# Mutating an antibody Fv against translation initiation factor 1A

The target was the S1-like domain of translation initiation factor 1A from Saccharolobus islandicus.

Target sequence: PSRDVPKPEEGQTICVVKKMLGGDHLVVLCMDGKERLARIPGKIRKKMWMREGDVVLVGIWDFQPNRCDILYKYG

Starting Fv, with heavy (HC) and light (LC) chains each numbered sequentially: VH: QVQLQESGPGLVKPSQTLSLTCSFSGFSLDDPLYELGWIRQPSGKGLEWLAHINVMLGEEYNPSLKSRLTISKDTSKNQVSLKITSVTAADTAVYFCARGIAASDYFDSWGQGTLVTVSS VL: DIQMTQSTSSLSASVGDRVTITCRASQSIGDQLNWYQQKPGKAVKLLIYWASTLQSGVPSRFSGSGSGTDYTLTISSLQQEDFATYFCQQSIRYPFTFGQGTKLEIK

Computed backbone of the complex, before any changes:
């Protein structure tokens, strides 16, 4: 599956997990230099095991850009 | 155990500033997971979100009221305050403080509320 | 602002009934829909977040469903303690807004 990994589309960016907050929530540091509060959406939370230092693809919220959804973990 | 308790003046005269305090325990606002919000409910009416504060994201206000609202925190005392300036009878309501999850804005623990009446 | 509409303001049912409460958003809100229970003189209680995720400590007879603009809260077997007013709330954008409430009265 590594050859079919998603790349960032409009409204998405790559971030590193900085801190696990619990309850499917994290702090991430993104390539644009911004820290964001992230959630693991319910549709994918049972597919992910998150650790500090993991590299993730996130979708930035349109109307709350300091928040994002985890879309994929690169590993 | 998470606990929140609102404290307010009960009665406020029109044009004055309403000051509310939420005292809480069982969590810390130094934790970026949590926000502390204020929601009010006029008698027999629905709930209206007013403001919330989070250590990482800062303050957010209901745009319809933002010129009259100030939310602030004192993390050493586990307290959050809300001020509403220039009150009118329309500000009469039960005021709730509530802990929310900042990345998702659902409020998972609420105080019992405090009634504030604006009357001459 | 996103308007949240609960078309039924009051609903009567008996203990043991299956009850469904609806909520409609004026525009798409995805899974950013939460359900709360309010009883007179008590703190408001979160039941469901992210449209369908049950809050810890909430009985499993409560469930939520929906996406886009149309959402439901279901109580599979009504209990006497479920007499209350139920509110939906969107959390996709400021200001966060609530439905007007549905008062559940037990016959």
């Amino acid at each position: 599956p590594s050859r079919d990994v998603p790349k960032p589309e409009e409204g998405q960016t790559i971030c590193v997990v900085k801190k696990m907050l619990g309850g499917d929530h994290l702090v991430v540091l993104c390539m644009d230099g911004k820290e964001r509060l992230a959630r693991i959406p319910g549709k994918i939370r049972k597919k992910m095991w998150m650790r500090e230092g993991d590299v993730v693809l996130v979708g930035i919220w349109d109307f709350q850009p300091n928040r994002c959804d985890i879309l994929y973990k690169y590993g | 155990q998470v606990q929140l308790q609102e404290s307010g003046p009960g009665l406020v005269k029109p044009s004055q500033t309403l000051s509310l305090t939420c005292s809480f325990s069982g969590f810390s606002l130094d934790d970026p997971l949590y926000e502390l919000g204020w929601i009010r409910q006029p008698s027999g009416k629905g709930l209206e979100w007013l403001a919330h504060i989070n250590v990482m994201l800062g303050e957010e206000y209901n745009p319809s009221l933002k010129s009259r609202l100030t939310i602030s925190k004192d993390t050493s005392k586990n307290q959050v305050s809300l001020k509403i300036t220039s009150v009118t009878a329309a500000d009469t309501a039960v005021y709730f403080c509530a802990r929310g999850i900042a990345a998702s804005d659902y409020f998972d623990s609420w105080g019992q509320g405090t009634l504030v009446t604006v009357s001459s | 602002d996103i308007q949240m509409t609960q078309s039924t303001s009051s609903l009567s049912a008996s203990v043991g009934d299956r009850v469904t409460i609806t909520c409609r958003a004026s525009q798409s809100i995805g899974d950013q829909l939460n359900w709360y229970q309010q009883k007179p003189g008590k703190a408001v209680k979160l039941l469901i977040y992210w449209a369908s995720t049950l809050q810890s400590g909430v009985p499993s007879r409560f469930s939520g469903s929906g996406s886009g603009t149309d959402y439901t809260l279901t109580i599979s077997s009504l209990q006497q303690e479920d007499f209350a007013t139920y509110f939906c709330q969107q959390s996709i954008r400021y200001p966060f807004t609530f439905g007007q409430g549905t008062k559940l009265e037990i016959k």

All structures and binding effects here were computed, not measured.

## 1. HC Pro32 and LC Ile92

With tryptophan in place of HC Pro32 and asparagine in place of LC Ile92, the Fv was predicted to bind far less avidly than the starting template. Pro32 in CDR-H1 had rested against target Leu21, and Ile92 in CDR-L3 had made a backbone hydrogen bond to target Gln64. The variant could not be placed reliably, so its contacts offered no explanation.

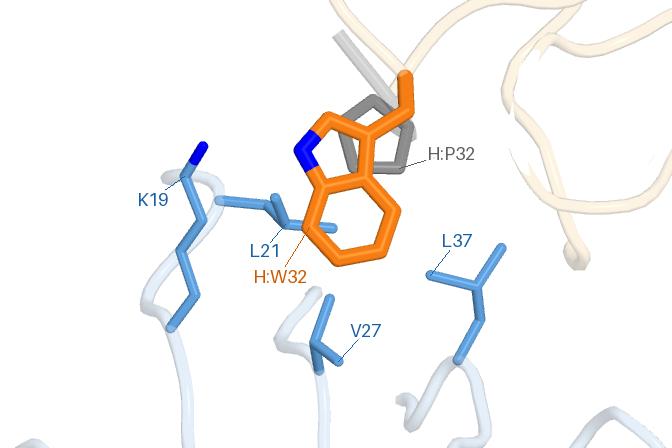
Tryptophan in place of HC Pro32 near target Lys19, Leu21, Val27 and Leu37, with the old side chain gray, the new one orange and target residues blue. In every panel, a dashed line is a polar contact in that particular model; a bond that most other predictions lack is treated as absent in the text.

## 2. LC Gln32 and LC Phe96

The variant with isoleucine in place of LC Gln32 and tyrosine in place of LC Phe96 performed better than the template in the predictions. Ile32 in CDR-L1 lay against target Trp61 as glutamine had, perhaps suiting the nonpolar ring better. Tyr96 in CDR-L3 hydrogen-bonded to target Gln64, which phenylalanine had only grazed. Neither mutation could be credited alone, and both entered the template.

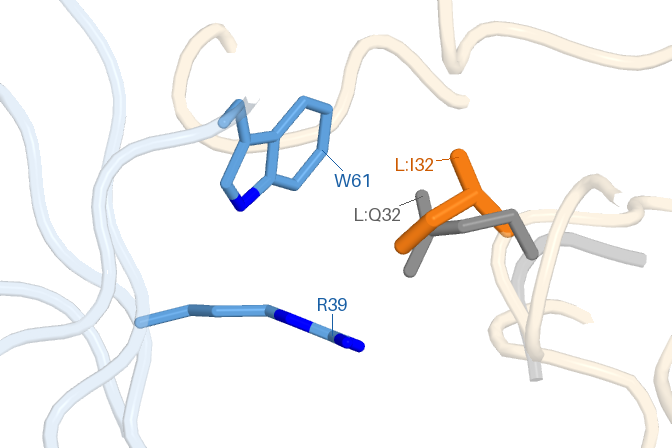
Isoleucine in place of LC Gln32, with target Arg39 and Trp61.

## 3. HC Ala102

On a quick computational pass, tyrosine in place of HC Ala102 seemed to hurt binding badly. This CDR-H3 alanine had hydrogen-bonded through its backbone to target Arg67. No dependable binding geometry emerged with tyrosine, possibly because the ring lacked room.

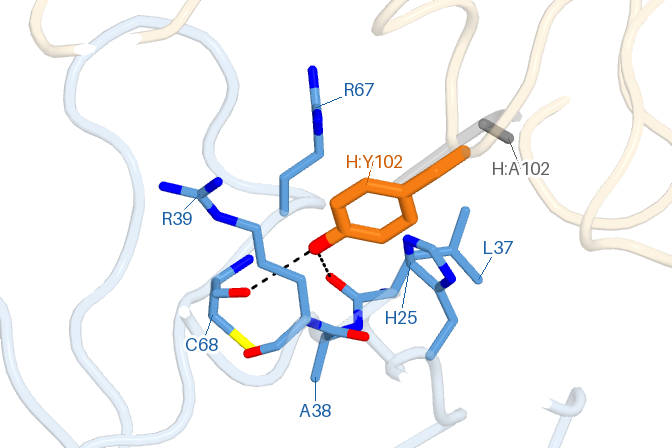
Tyrosine in place of HC Ala102, with target His25, Leu37, Arg39 and Arg67.

## 4. LC Ile32

With arginine in place of LC Ile32, predicted binding deteriorated. Arginine kept the contact with target Trp61 and added a salt bridge to target Asp69, but brought its positive charge close to target Arg39. LC Ser91 also lost its backbone hydrogen bond to target Gln64. These costs may have outweighed the new ion pair, and isoleucine stayed.

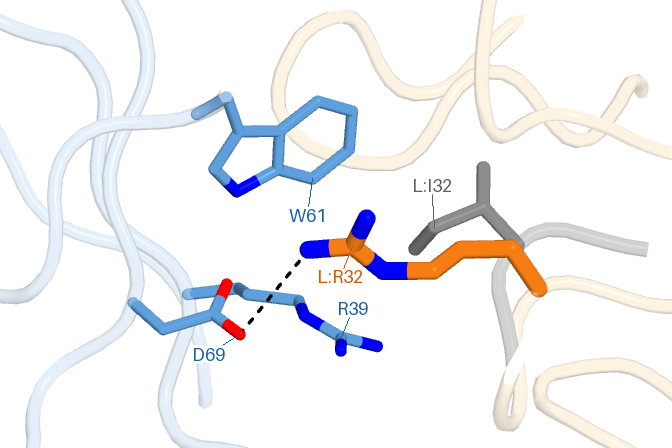
Arginine in place of LC Ile32, with target Arg39, Trp61 and Asp69.

## 5. HC Asp31 and HC Leu33

The variant with phenylalanine in place of HC Asp31 and asparagine in place of HC Leu33 was expected to bind far more weakly than the template. Position 31 of CDR-H1 only skimmed the target in either form. Leu33 had covered target Leu21 and His25, whereas asparagine reached only Leu21, and HC Ile101 lost His25 too. Reduced hydrophobic packing was a plausible cause, though the mutations were not tested separately.

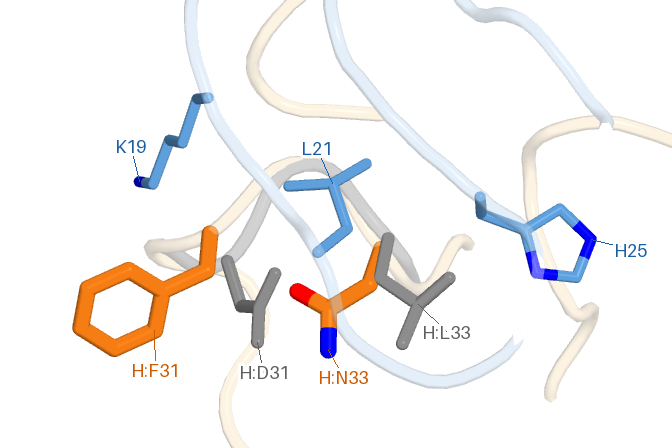
Phenylalanine in place of HC Asp31 and asparagine in place of HC Leu33, with target Lys19, Leu21 and His25.

## 6. LC Ile32 and LC Arg93

As a result of lysine in place of LC Ile32 and alanine in place of LC Arg93, much predicted affinity was lost. Like arginine before it, Lys32 touched target Trp61 and paired with target Asp69 while approaching target Arg39, again suggesting repulsion. Ala93 in CDR-L3 still met target Phe63, but its share of the loss was unknown.

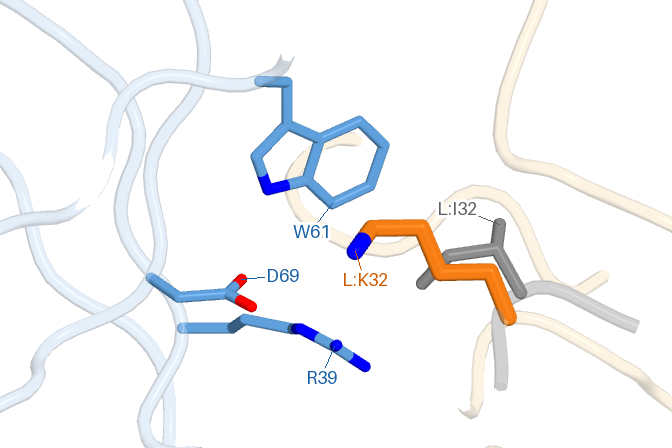
Lysine in place of LC Ile32, with target Arg39, Trp61 and Asp69.

## 7. HC Ala102

With tryptophan in place of HC Ala102, modelling suggested that the Fv might well bind far less avidly. As with tyrosine, the complex had no trustworthy arrangement. Both results implied that the backbone's approach to target Arg67 left little space for a large ring.

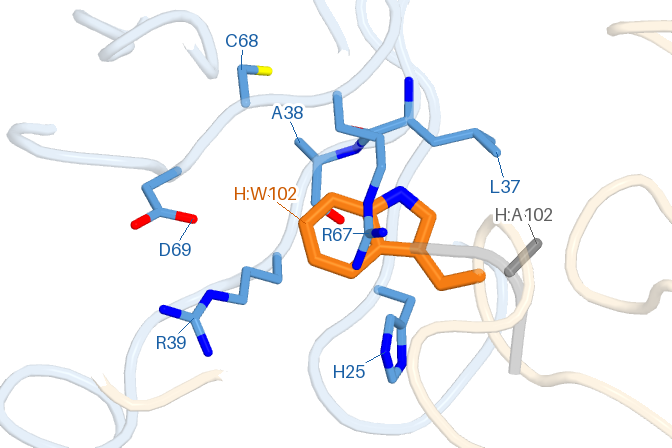
Tryptophan in place of HC Ala102, with target His25, Leu37, Arg39 and Arg67.

## 8. HC Tyr106 and LC Tyr96

The variant with histidine in place of HC Tyr106 and glutamate in place of LC Tyr96 was computed to perform worse than the template. Tyr106 in CDR-H3 had merely brushed target His25, while Tyr96 had hydrogen-bonded to target Gln64. Neither replacement held a lasting contact, and LC Trp50 slipped off His25. An unpaired carboxylate may have been costly, but its effect was not isolated.

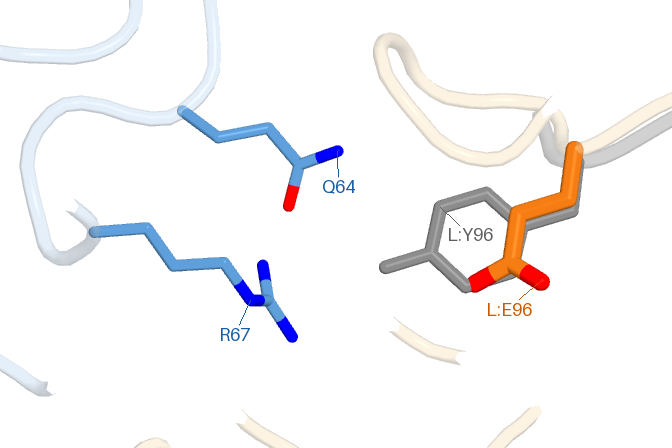
Glutamate in place of LC Tyr96, with target Gln64 and Arg67.

## 9. LC Trp50

At first look, glutamine in place of LC Trp50 seemed to hurt modelled binding. The CDR-L2 indole had spread across target Asp24, His25 and Arg39, and glutamine exchanged all this for a hydrogen bond to target Arg45. A polar link apparently could not replace the broad aromatic face, so tryptophan was retained.

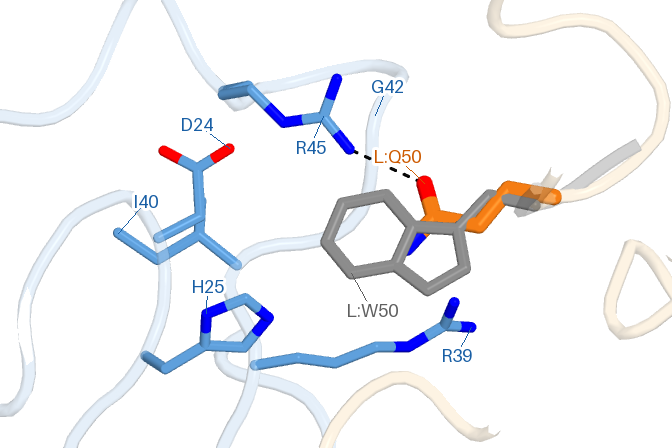
Glutamine in place of LC Trp50, with target Asp24, His25, Arg39 and Arg45.

## 10. LC Tyr96

With leucine in place of LC Tyr96, predicted binding remained comparable. Leucine gave up the hydrogen bond to target Gln64 and found no persistent contact of its own, suggesting that the bond brought little net benefit. The template kept tyrosine.

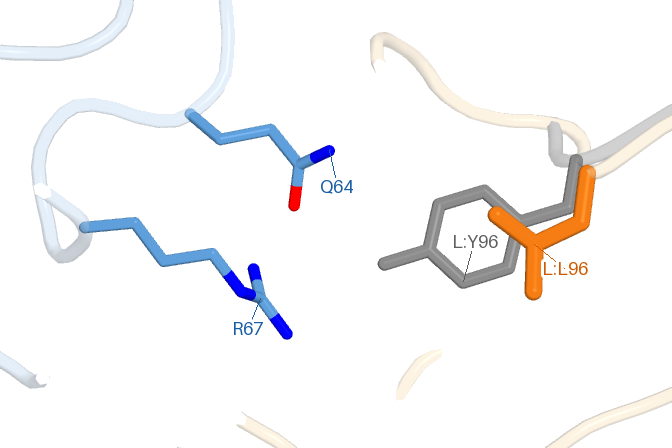
Leucine in place of LC Tyr96, with target Gln64 and Arg67.

## 11. LC Tyr96

The variant with tryptophan in place of LC Tyr96 was expected to bind more weakly than the template. The larger ring leaned on target Gln64 without hydrogen-bonding to it. LC Tyr94 lost its own bond to Gln64, and HC Ser104 and LC Ile92 parted from target Trp61, as though the added bulk had disturbed its surroundings.

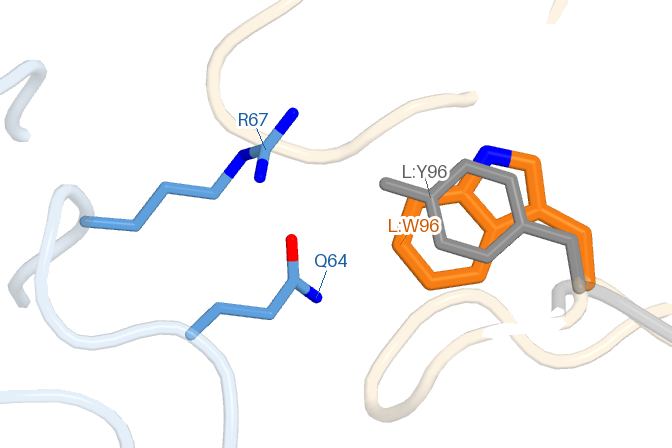
Tryptophan in place of LC Tyr96, with target Gln64 and Arg67.

## 12. LC Tyr96

As a result of threonine in place of LC Tyr96, predicted affinity was gained. The contacts did not explain why: threonine had no stable target partner, both it and LC Ser91 lacked the earlier bonds to target Gln64, and HC Ala103 left target His25. A small, uncharged side chain may simply have fitted this position best. Thr96 joined the template.

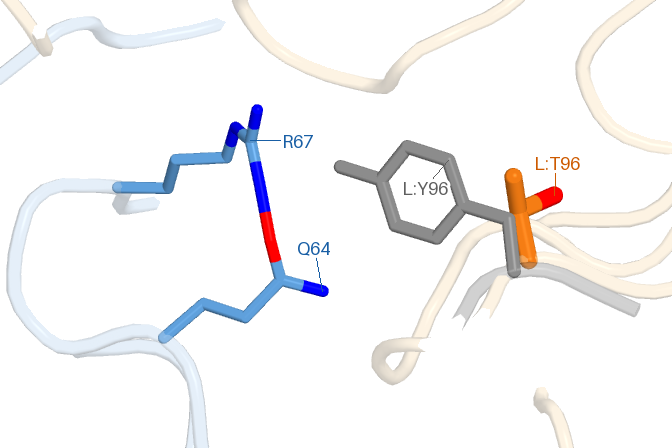
Threonine in place of LC Tyr96, with target Gln64 and Arg67.

## 13. HC Met56 and HC Asp105

With leucine in place of HC Met56 and proline in place of HC Asp105, the Fv was predicted to bind far less avidly. Met56 in CDR-H2 had stretched over target Val27, Glu35, Arg36 and Leu37, but the shorter leucine reached only Val27 and Leu37. Proline in CDR-H3 traded the aspartate's salt bridge with target Arg67 for contact with target Trp61. Either loss could have mattered, and neither mutation was kept.

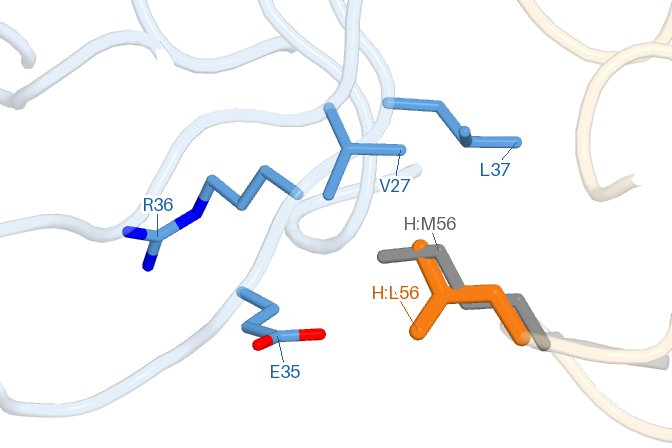
Leucine in place of HC Met56, with target Val27, Glu35, Arg36 and Leu37.

## 14. HC Ala103

The variant with glutamine in place of HC Ala103 was computed to outperform the template. Alanine in CDR-H3 had offered only a backbone hydrogen bond to target Arg67. Glutamine preserved it, nestled among target His25, Leu37, Ala38, Arg39, Trp61 and Arg67, and hydrogen-bonded to the backbone of target Cys68. It probably filled unused space while satisfying its polar amide, and it was carried forward.

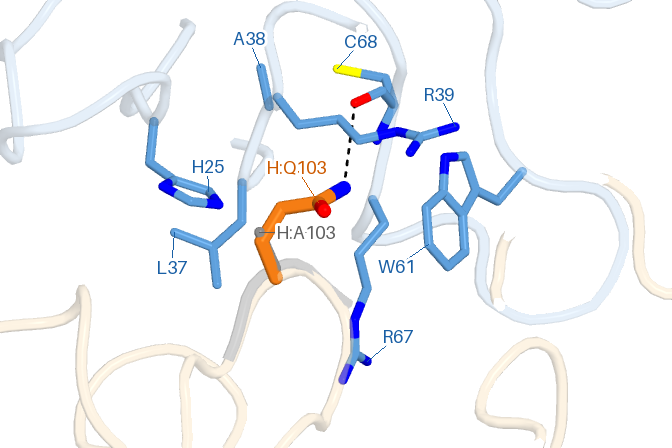
Glutamine in place of HC Ala103, with target His25, Leu37, Ala38, Arg39, Trp61, Arg67 and Cys68.

## 15. LC Arg93

On a quick pass, phenylalanine in place of LC Arg93 seemed to hurt predicted binding. Both side chains lay against target Phe63, so the cost may have been indirect: HC Leu57 and HC Gln103 stopped packing against target Arg67, and LC Tyr94 lost its hydrogen bond to target Gln64. Arginine stayed.

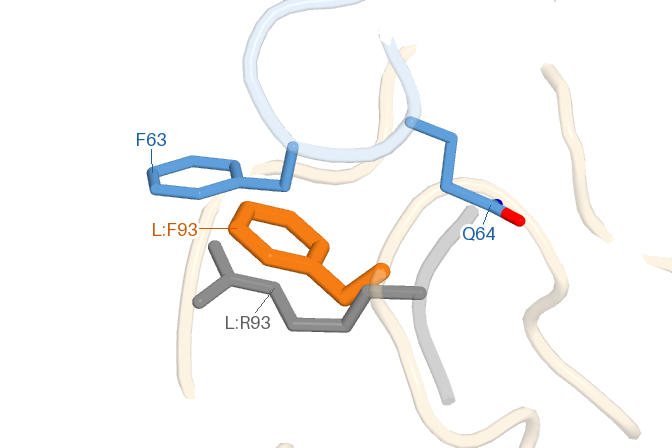
Phenylalanine in place of LC Arg93, with target Phe63 and Gln64.

## What the predictions favored

Variant 14 was the best overall and was predicted to bind far better than the starting Fv. It carried isoleucine in place of LC Gln32, threonine in place of LC Phe96 and glutamine in place of HC Ala103.

Final sequence: VH: QVQLQESGPGLVKPSQTLSLTCSFSGFSLDDPLYELGWIRQPSGKGLEWLAHINVMLGEEYNPSLKSRLTISKDTSKNQVSLKITSVTAADTAVYFCARGIAQSDYFDSWGQGTLVTVSS VL: DIQMTQSTSSLSASVGDRVTITCRASQSIGDILNWYQQKPGKAVKLLIYWASTLQSGVPSRFSGSGSGTDYTLTISSLQQEDFATYFCQQSIRYPTTFGQGTKLEIK

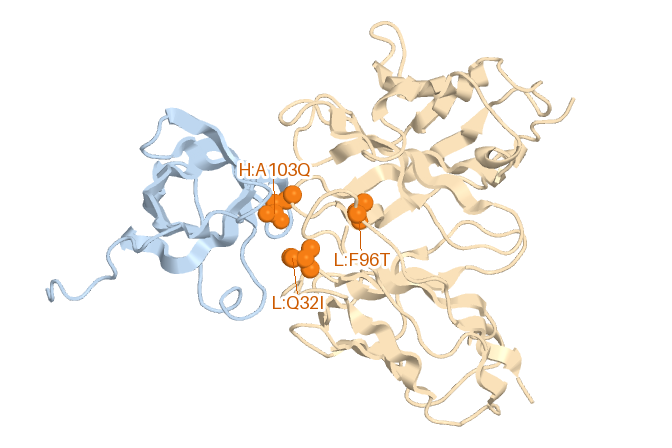
The final complex, with the target pale blue, the Fv pale orange and the mutated side chains as orange spheres.

The predictions favored a CDR-H3 fitted closely around target Arg67, with a small residue at HC 102 and a longer, neutral hydrogen-bonding one at HC 103. HC Asp105 supplied a salt bridge to Arg67, while hydrophobic HC Leu33 and HC Met56 covered target Leu21, His25, Val27 and Leu37, although these positions were changed only in paired mutations.

On the light chain, the predictions favored a broad aromatic at LC 50 over target His25 and Arg39, an uncharged, nonpolar residue at LC 32 against target Trp61, and a small neutral one at LC 96. LC Ser91, Ile92 and Tyr94 hydrogen-bonded to target Gln64. The models argued against large rings at HC 102, tryptophan at LC 96, phenylalanine at LC 93, and positive charge at LC 32 beside target Arg39, even when it brought a salt bridge.